# Fitting an antibody to a DUF6593 protein

A lysine projects from a strand of the target, a DUF6593 domain-containing protein from Physalacriaceae, placing a positive charge among aromatic and aliphatic side chains. Facing it is the binder, an antibody Fv. Every structure and binding effect described here is computed, not measured.

Target sequence: MSQNASLILTLQPDNPCNTTITDQDDSGKTLYQVYTLYEPSVTTFVKNGAGDIIASWEWREIRSDIITLLGASPTPVSSWLKKSIVPLKDTVTFEDHAGRKYKWKGNGPGLSFELYREDDKIQPIARFRKSRRTADSTYTLAQLIFDERGEEIRDLIVISFLVLEKSRRETENSTVNRADVRALPAFSF

Starting binder: VH: QVQLVQSGAEVKKPGASVKVSCKASGYIFLIFNLNWMRQAPGQGLEWMGWIEPPRGIKTYADKFQGRVTFTLDTSISTAYMELSRLRSDDTAVYYCARINYYKLPGSDDGGIWGQGTLVTVSS VL: DVVMTQSPLSLPVTLGQPASISCRSSQSLLSILLVSLLHWYLQKPGQSPQLLIYLASNRASGVPDRFSGSGSGTDFTLKISRVEAEDVGVYYCMQSSQLPITFGQGTKLEIK

Predicted complex (target, then binder):
Amino acid sequence: MSQNASLILTLQPDNPCNTTITDQDDSGKTLYQVYTLYEPSVTTFVKNGAGDIIASWEWREIRSDIITLLGASPTPVSSWLKKSIVPLKDTVTFEDHAGRKYKWKGNGPGLSFELYREDDKIQPIARFRKSRRTADSTYTLAQLIFDERGEEIRDLIVISFLVLEKSRRETENSTVNRADVRALPAFSF
Amino acid sequence: QVQLVQSGAEVKKPGASVKVSCKASGYIFLIFNLNWMRQAPGQGLEWMGWIEPPRGIKTYADKFQGRVTFTLDTSISTAYMELSRLRSDDTAVYYCARINYYKLPGSDDGGIWGQGTLVTVSS
Amino acid sequence: DVVMTQSPLSLPVTLGQPASISCRSSQSLLSILLVSLLHWYLQKPGQSPQLLIYLASNRASGVPDRFSGSGSGTDFTLKISRVEAEDVGVYYCMQSSQLPITFGQGTKLEIK
Repeated sequence: MSQNASLILTLQPDNPCNTTITDQDDSGKTLYQVYTLYEPSVTTFVKNGAGDIIASWEWREIRSDIITLLGASPTPVSSWLKKSIVPLKDTVTFEDHAGRKYKWKGNGPGLSFELYREDDKIQPIARFRKSRRTADSTYTLAQLIFDERGEEIRDLIVISFLVLEKSRRETENSTVNRADVRALPAFSF
Repeated sequence: QVQLVQSGAEVKKPGASVKVSCKASGYIFLIFNLNWMRQAPGQGLEWMGWIEPPRGIKTYADKFQGRVTFTLDTSISTAYMELSRLRSDDTAVYYCARINYYKLPGSDDGGIWGQGTLVTVSS
Repeated sequence: DVVMTQSPLSLPVTLGQPASISCRSSQSLLSILLVSLLHWYLQKPGQSPQLLIYLASNRASGVPDRFSGSGSGTDFTLKISRVEAEDVGVYYCMQSSQLPITFGQGTKLEIK
């Protein structure tokens, strides 16, 4: 059953490391800019609509990426976004600033992320829909869809989604194309 | 060390234009917005707008919309502010600044302002 | 626009004594990450502004620990535990929560 969305964001392009995120109903209004620079290290930055960098993470090849949220010290992503220790379980948990717990489902190849608040295992508060071709040959942009509870922590949802979707796509590419070193797009200067 | 070095003082007549340069060193030029501020003699600080790397998005404060233009030359890590149709009340010190409200991992860089460029508009 | 109001506007202080500057905003400066987007600058005579405190309470690199910032939301305070001669200048609070970026009127600190 489809829930009533209160906010739909579009990602253009469909790339968690280099995209512009806008309100679907106000496509002239940018809510986030996401960009990756390769020098001196590979780092992804998230800017909000007021021009503030609200997060950045340094890419690491073996160890967890290092994320810095605005106002916080740098920390491994794995210390903030906690994967299940149960093998093959596709969930990742985090807490908001008030200590309320949230769970992303869909951390695996071929899956799409849905976010649940710990007190409601039925209705997701946010979900991701990949870009897709429709039956009439038009192209639907990638979407991040929120209910009102998701809007309350929108920045945390956007940041956690981008970090997790980058990692999910890296794993998906490694599983399918081991000889192919395609990287997610980024700026290099 | 992180530095923003601006072009020298200018004297202009009303109706003319001025172009102030701001050369950056010691930080990654493409990470942070570069702000332009001004301060009239004996007055407080006023934000004029910024330019956002890497995409070059410009935001102008409403008061200056239509009169100010921000540009970048990334090959020499230099930003420019051009103010046109100058009036005597545009006499001020103009600053470029990186406002520091975000600390990069492994960096202690603070908010850094250029030394300022006095623009005097008089007939 | 967010209006930033400083008090006092003039602050004569005896060397070695504490000083306190208040800054109030017309709107909350809290972000959704519960950080206040309020910053303090010192403009020494003849110089450009230099950052003292960012995000309400964090000292910038190289700023002595006699400077401290506090407050949240709409009410903020900069304190100097023992004023030194080098602290003379104009202190500004600045908000970066909403465009346009706005400053307080400034507080001129002088040694009396």

The prefixes H: and L: mark the binder's heavy and light chains, each numbered sequentially; target residues have no prefix. Each trial makes one mutation in the incumbent, the best design so far.

## Heavy-chain loops against the strands

Does H:I31Y, in CDR-H1, damage binding? It does; predicted binding suffers greatly. H:Ile31 lies against Leu37 and Phe45 while its backbone hydrogen-bonds to Tyr35. The tyrosine variant cannot be placed reliably, so crowding by its larger ring is only a plausible explanation. Isoleucine stays.

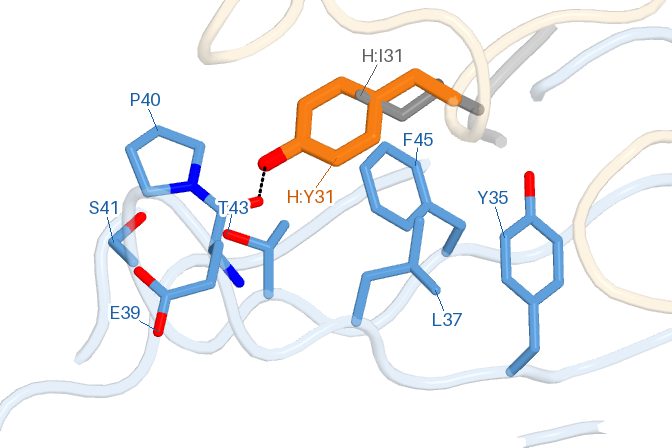
H:I31Y near Tyr35, Leu37 and Phe45, with the old side chain gray, the new one orange and target residues blue. Each close-up shows one of several predicted models, with close polar atoms joined by dashes; only those that persist from model to model count as bonds in the text.

Is it true that H:Y102I, in CDR-H3, binds more poorly than the incumbent? No, it is predicted to bind far more strongly, and it becomes the incumbent. Tyrosine touches Ile53 and hydrogen-bonds to Ser56. Isoleucine gives up Ser56, keeps Ile53 and adds Ala55, Thr68, Leu69 and Leu70, while the L:Leu33 backbone gains a hydrogen bond to His97. This largely nonpolar patch seems to suit a compact aliphatic group better than a phenol ring.

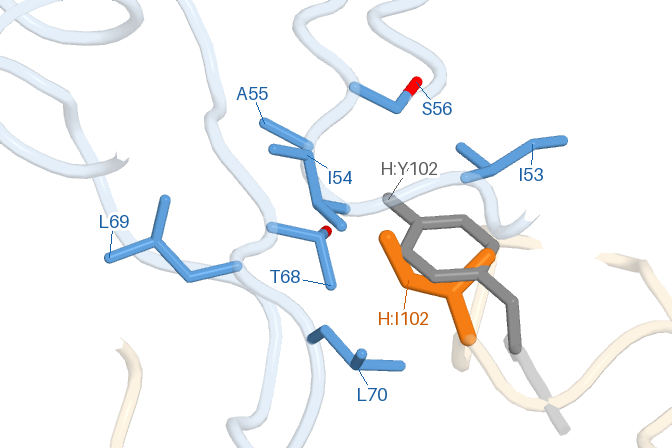
H:Y102I with Ile53, Ala55, Ser56, Thr68, Leu69 and Leu70.

Does H:N33Y, in CDR-H1, retain, exceed or fall short of the incumbent's binding? It falls far short in the prediction and is dropped. H:Asn33 hydrogen-bonds to the strand lysine, Lys47. No dependable structure emerges with tyrosine, but a bulky ring probably cannot replace a small amide there.

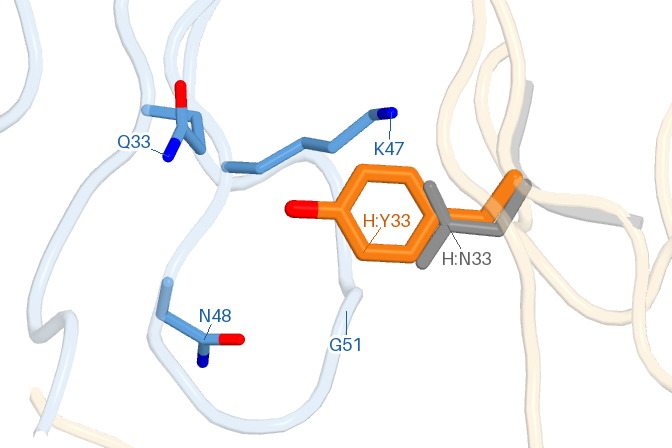
H:N33Y laid onto the earlier design's pose, with Gln33, Lys47, Asn48 and Gly51.

Is H:P54I, in CDR-H2, favourable for binding? It is predicted to be neutral, so proline stays. Either residue rests against Tyr35. The H:Ile31 backbone gains a hydrogen bond to Lys47 while H:Trp50 loses Ala50 and Gly51, changes that may offset each other.

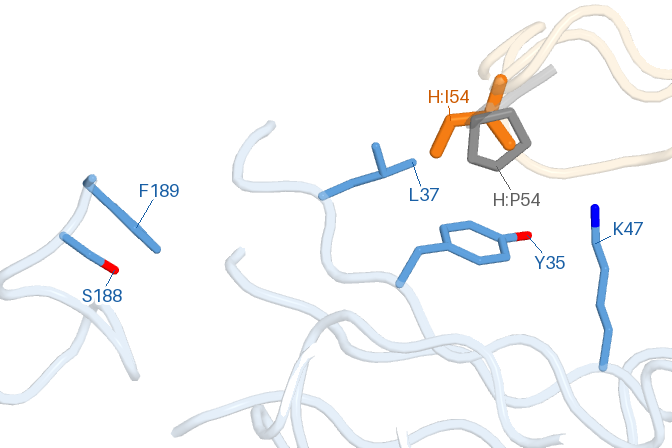
H:P54I with Tyr35, Leu37 and Lys47.

Imagine the incumbent with only H:I102L changed: how would its affinity compare? Computed affinity is roughly unchanged, and isoleucine remains. Leucine keeps Ala55, Thr68, Leu69 and Leu70 but loses Ile53, and H:Leu30 slips off Leu37. The patch apparently tolerates either branching pattern.

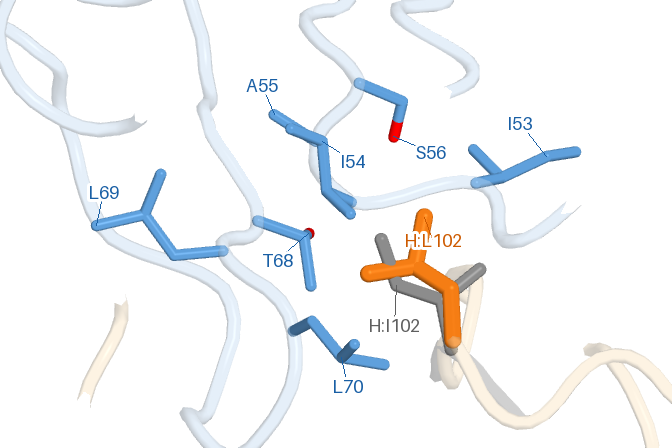
H:I102L with Ile53, Ala55, Thr68, Leu69 and Leu70.

## Polar sites at Asp52 and Gln33

Does L:S96Y, in CDR-L3, harm binding? It does; modelled binding weakens, and serine is kept. Serine only grazes Ala50 and Asp52, whereas tyrosine leans on Asp52. The heavy chain shifts too, gaining backbone hydrogen bonds to Lys47 and contact with Ile53, but losing contacts with Pro40 and Leu37 and the H:Ile31 bond to Tyr35. Accommodating the ring may unsettle CDR-H1.

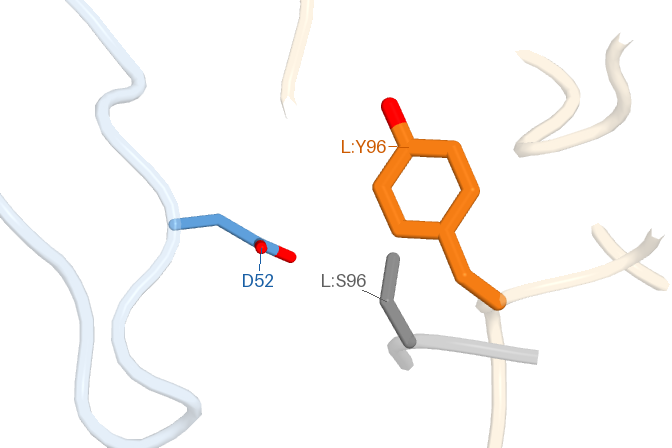
L:S96Y with Asp52.

Would a colleague be justified in expecting weaker binding from H:R55W, in CDR-H2? No, predicted binding is comparable, and arginine stays. Arginine hydrogen-bonds to Gln33 and the Val34 backbone. Tryptophan instead meets Pro185, and L:Leu33 loses Ile54. New nonpolar contact may compensate for the missing polar bonds.

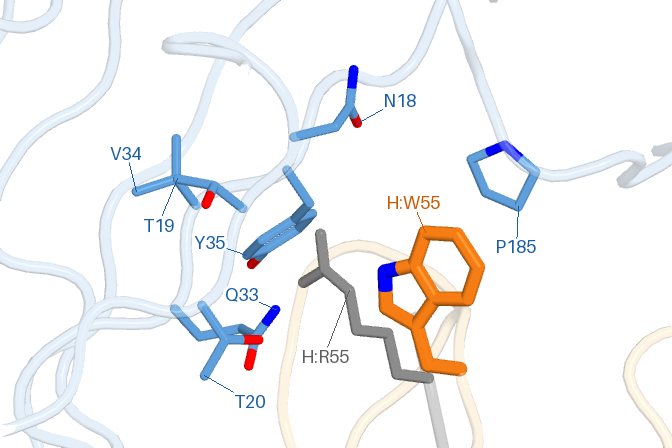
H:R55W with Asn18, Gln33, Val34 and Pro185.

## The helical flank and the Tyr35 edge

Does L:I32S, in CDR-L1, match, exceed or trail the incumbent's binding? It exceeds it in the prediction and is carried forward. Isoleucine sits against Ile153 and Asp155 in a helical stretch. Serine keeps both and hydrogen-bonds to the side chain and backbone of Asp155, while L:Leu33 gains Ile159. A hydroxyl probably serves this carboxylate better than a hydrocarbon does.

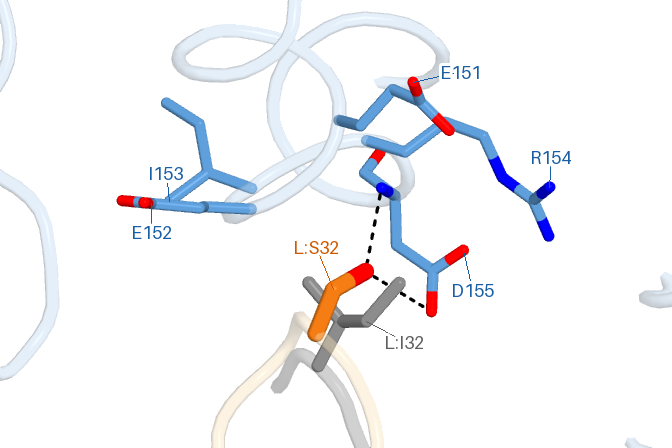
L:I32S with Glu152, Ile153, Arg154 and Asp155.

Could you say whether L:L34G, in the same loop, is favourable? Yes, predicted binding improves, making this the incumbent. Leucine presses against His97, which glycine scarcely reaches. Elsewhere H:Pro54 gains Phe187 and H:Pro105 loses Pro74. These contacts do not explain the gain, though glycine's backbone freedom might relax the loop.

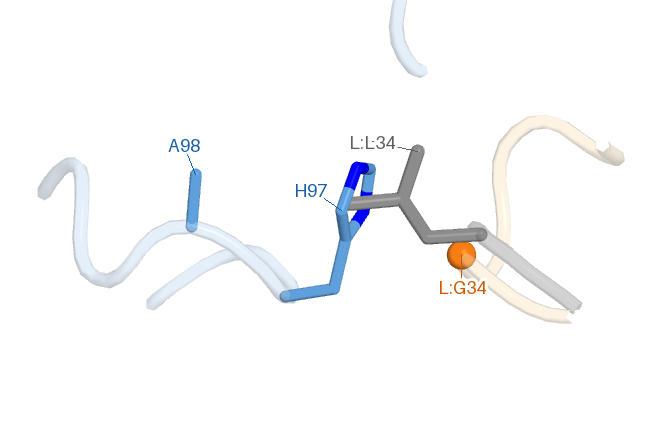
L:L34G with His97 and Ala98.

Suppose the binder differs only by H:P54V: what happens to affinity? Modelled affinity is comparable, so proline remains. Valine touches Tyr35 where proline now touches Phe187, and the H:Ile31 backbone gains a bond to Lys47. Taken with the isoleucine result, this suggests that several modest nonpolar residues fit here.

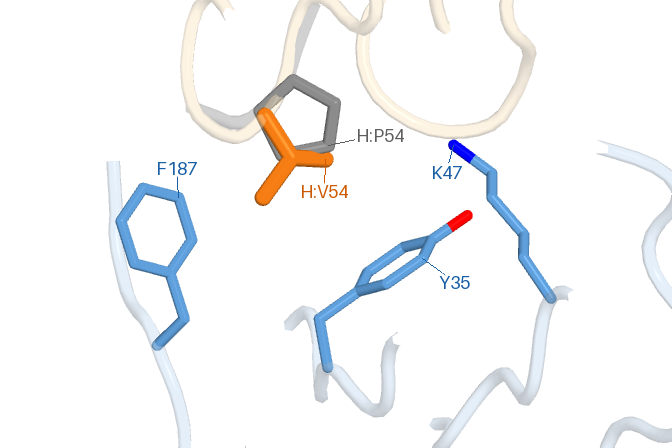
H:P54V with Tyr35, Lys47 and Phe187.

Does L:L33R, in CDR-L1, damage binding? It does; predicted binding drops sharply, and leucine stays. Leucine nestles against Asp155, Leu156 and Ile159. Arginine keeps only Leu156 of these, reaching Leu69 and hydrogen-bonding to the Leu70 backbone. Meanwhile L:Val35 loses Leu70, and hydrogen bonds vanish from L:Ser32 to the Asp155 backbone and from L:Ser96 to Asp52. A long, charged side chain among these hydrophobic residues probably displaces its neighbours.

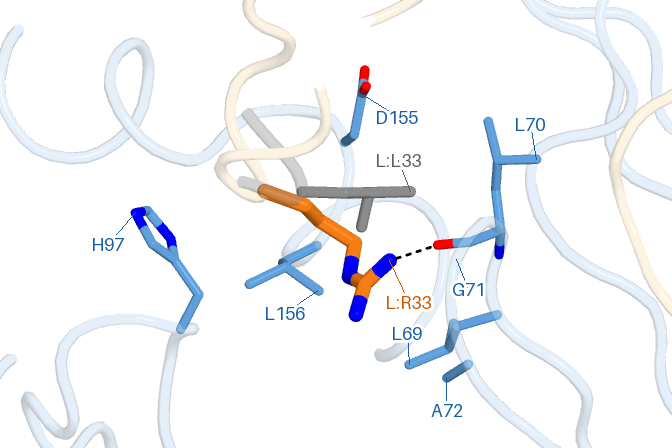
L:L33R with Leu69, Leu70, Asp155 and Leu156.

## CDR-H1 over Leu37 and Phe45

Does H:L30S retain, surpass or fall below the incumbent's binding? It is predicted to retain it, and the incumbent stands. Serine touches Leu37 as leucine does, although H:Pro54 loses Phe187 and H:Arg55 loses its hydrogen bond to Asn18. Hydrophobic bulk seems dispensable here.

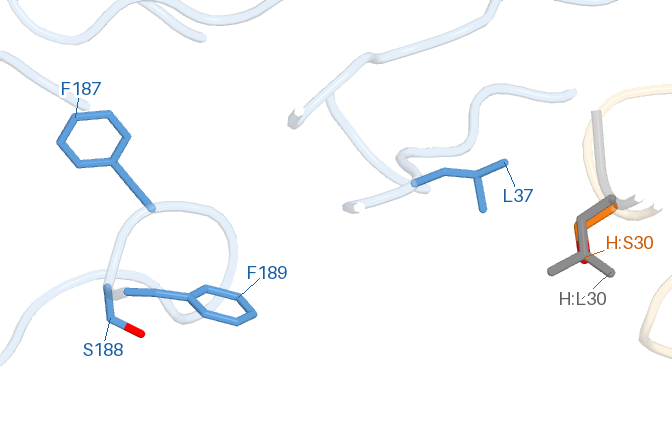
H:L30S with Leu37, Phe187 and Phe189.

Is H:I31T a helpful mutation? No, it is computed to be unfavourable and is set aside. Threonine preserves isoleucine's Phe45 contact and backbone hydrogen bond to Tyr35, adding a backbone bond to Lys47. H:Pro105 gains Pro74, while H:Arg55 loses Asn18. The contacts alone do not account for the decline, but threonine may be too small and polar for a site where tyrosine seems too large.

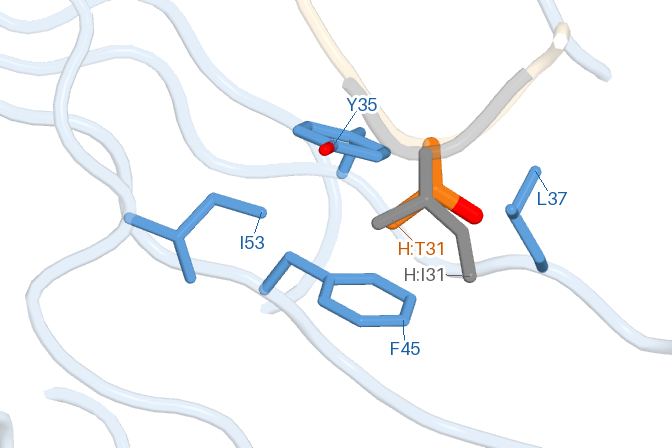
H:I31T with Tyr35, Leu37, Phe45 and Ile53.

## The CDR3 loops

Picture the incumbent carrying H:K103F, in CDR-H3: how does its affinity compare? Predicted affinity is far lower, so lysine stays. Lysine merely brushes Thr68, Ala72, Ser73 and Pro74. Phenylalanine settles on Pro74, and H:Asn33 loses its packing against Lys47. Such small changes leave the size of the loss unexplained; perhaps this position needs a flexible, water-compatible side chain.

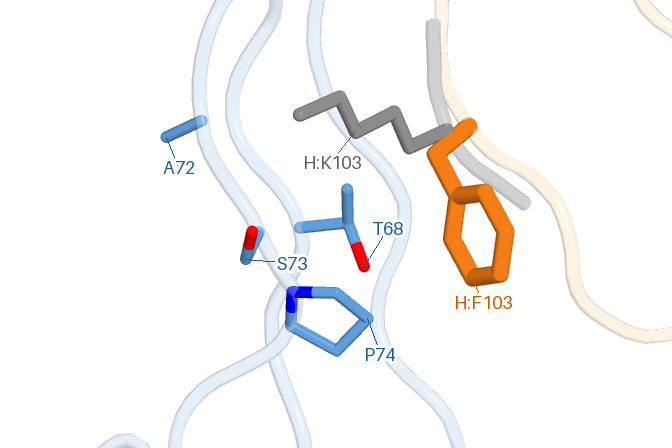
H:K103F with Thr68, Ala72, Ser73 and Pro74.

Does L:I101K, in CDR-L3, impair binding? It doesn't; predicted binding improves, and the variant becomes the incumbent. Isoleucine has no lasting contact with the target. Lysine lies against Ala50, hydrogen-bonds to its backbone and forms a salt bridge with Asp52. CDR-H1 gains packing against Leu37 and Tyr35, although H:Ile31 loses its Tyr35 bond, H:Glu52 its salt bridge with Lys47, and H:Pro54 its Phe187 contact. Lysine's reach and positive charge appear to suit this acidic loop.

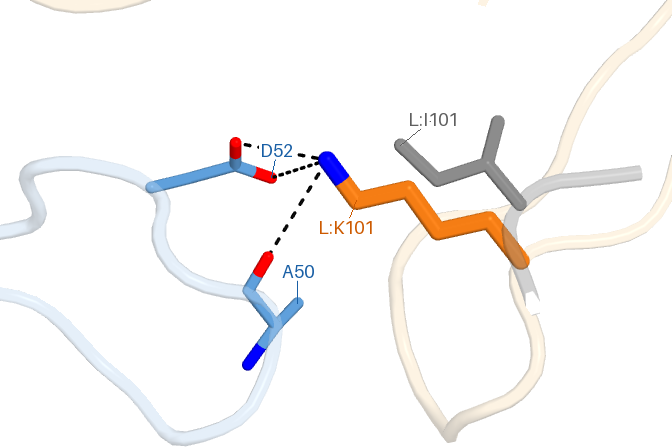
L:I101K with Ala50 and Asp52.

Is it true that H:I102V weakens binding? No, computed binding is comparable, and isoleucine is kept. Valine holds Ile53, Thr68 and Leu70 and trades Ala55 for Ile54, while L:Leu33 gains Leu70. As with leucine, aliphatic character seems to matter more than exact shape.

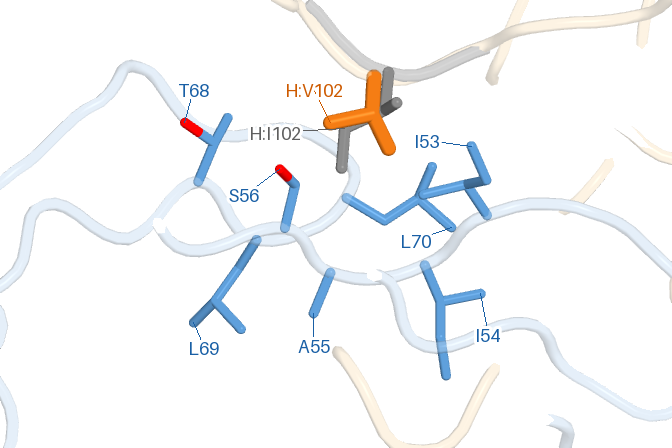
H:I102V with Ile53, Ile54, Ala55, Thr68 and Leu70.

## The whole interface

The best design of the series carries H:Y102I, L:I32S, L:L34G and L:I101K. It is predicted to bind far better than the start, and its interface is modelled with confidence.

Its sequence: VH: QVQLVQSGAEVKKPGASVKVSCKASGYIFLIFNLNWMRQAPGQGLEWMGWIEPPRGIKTYADKFQGRVTFTLDTSISTAYMELSRLRSDDTAVYYCARINYIKLPGSDDGGIWGQGTLVTVSS VL: DVVMTQSPLSLPVTLGQPASISCRSSQSLLSSLGVSLLHWYLQKPGQSPQLLIYLASNRASGVPDRFSGSGSGTDFTLKISRVEAEDVGVYYCMQSSQLPKTFGQGTKLEIK

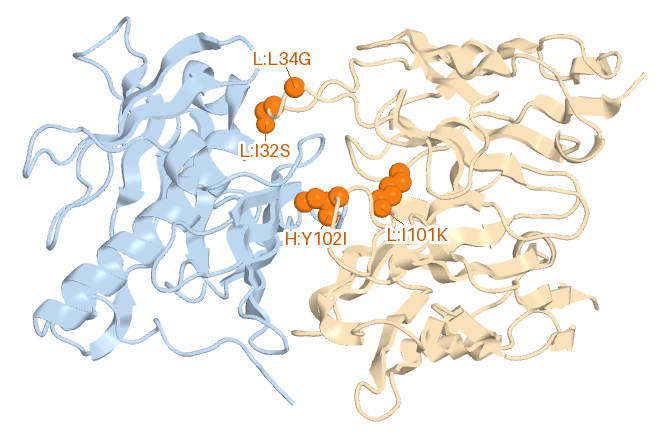
The whole final complex, with the target pale blue, the binder pale orange and side chains that differ from the start as orange spheres.

The predictions favour aliphatic side chains on this target's nonpolar patches: isoleucine, leucine or valine at H:102 against Thr68 and Leu70, isoleucine at H:31 over Leu37 and Phe45, and leucine at L:33 beside Leu156 and Ile159. They also favour polar partners for its charges: H:Asn33 for Lys47, L:Ser32 for Asp155 and L:Lys101 for Asp52. Glycine is preferred to leucine at L:34, while H:30, H:54 and H:55 tolerate the replacements tried.

The same predictions argue against tyrosine at H:31, H:33, H:102 or L:96, phenylalanine in place of H:Lys103, threonine at H:31 and arginine at L:33.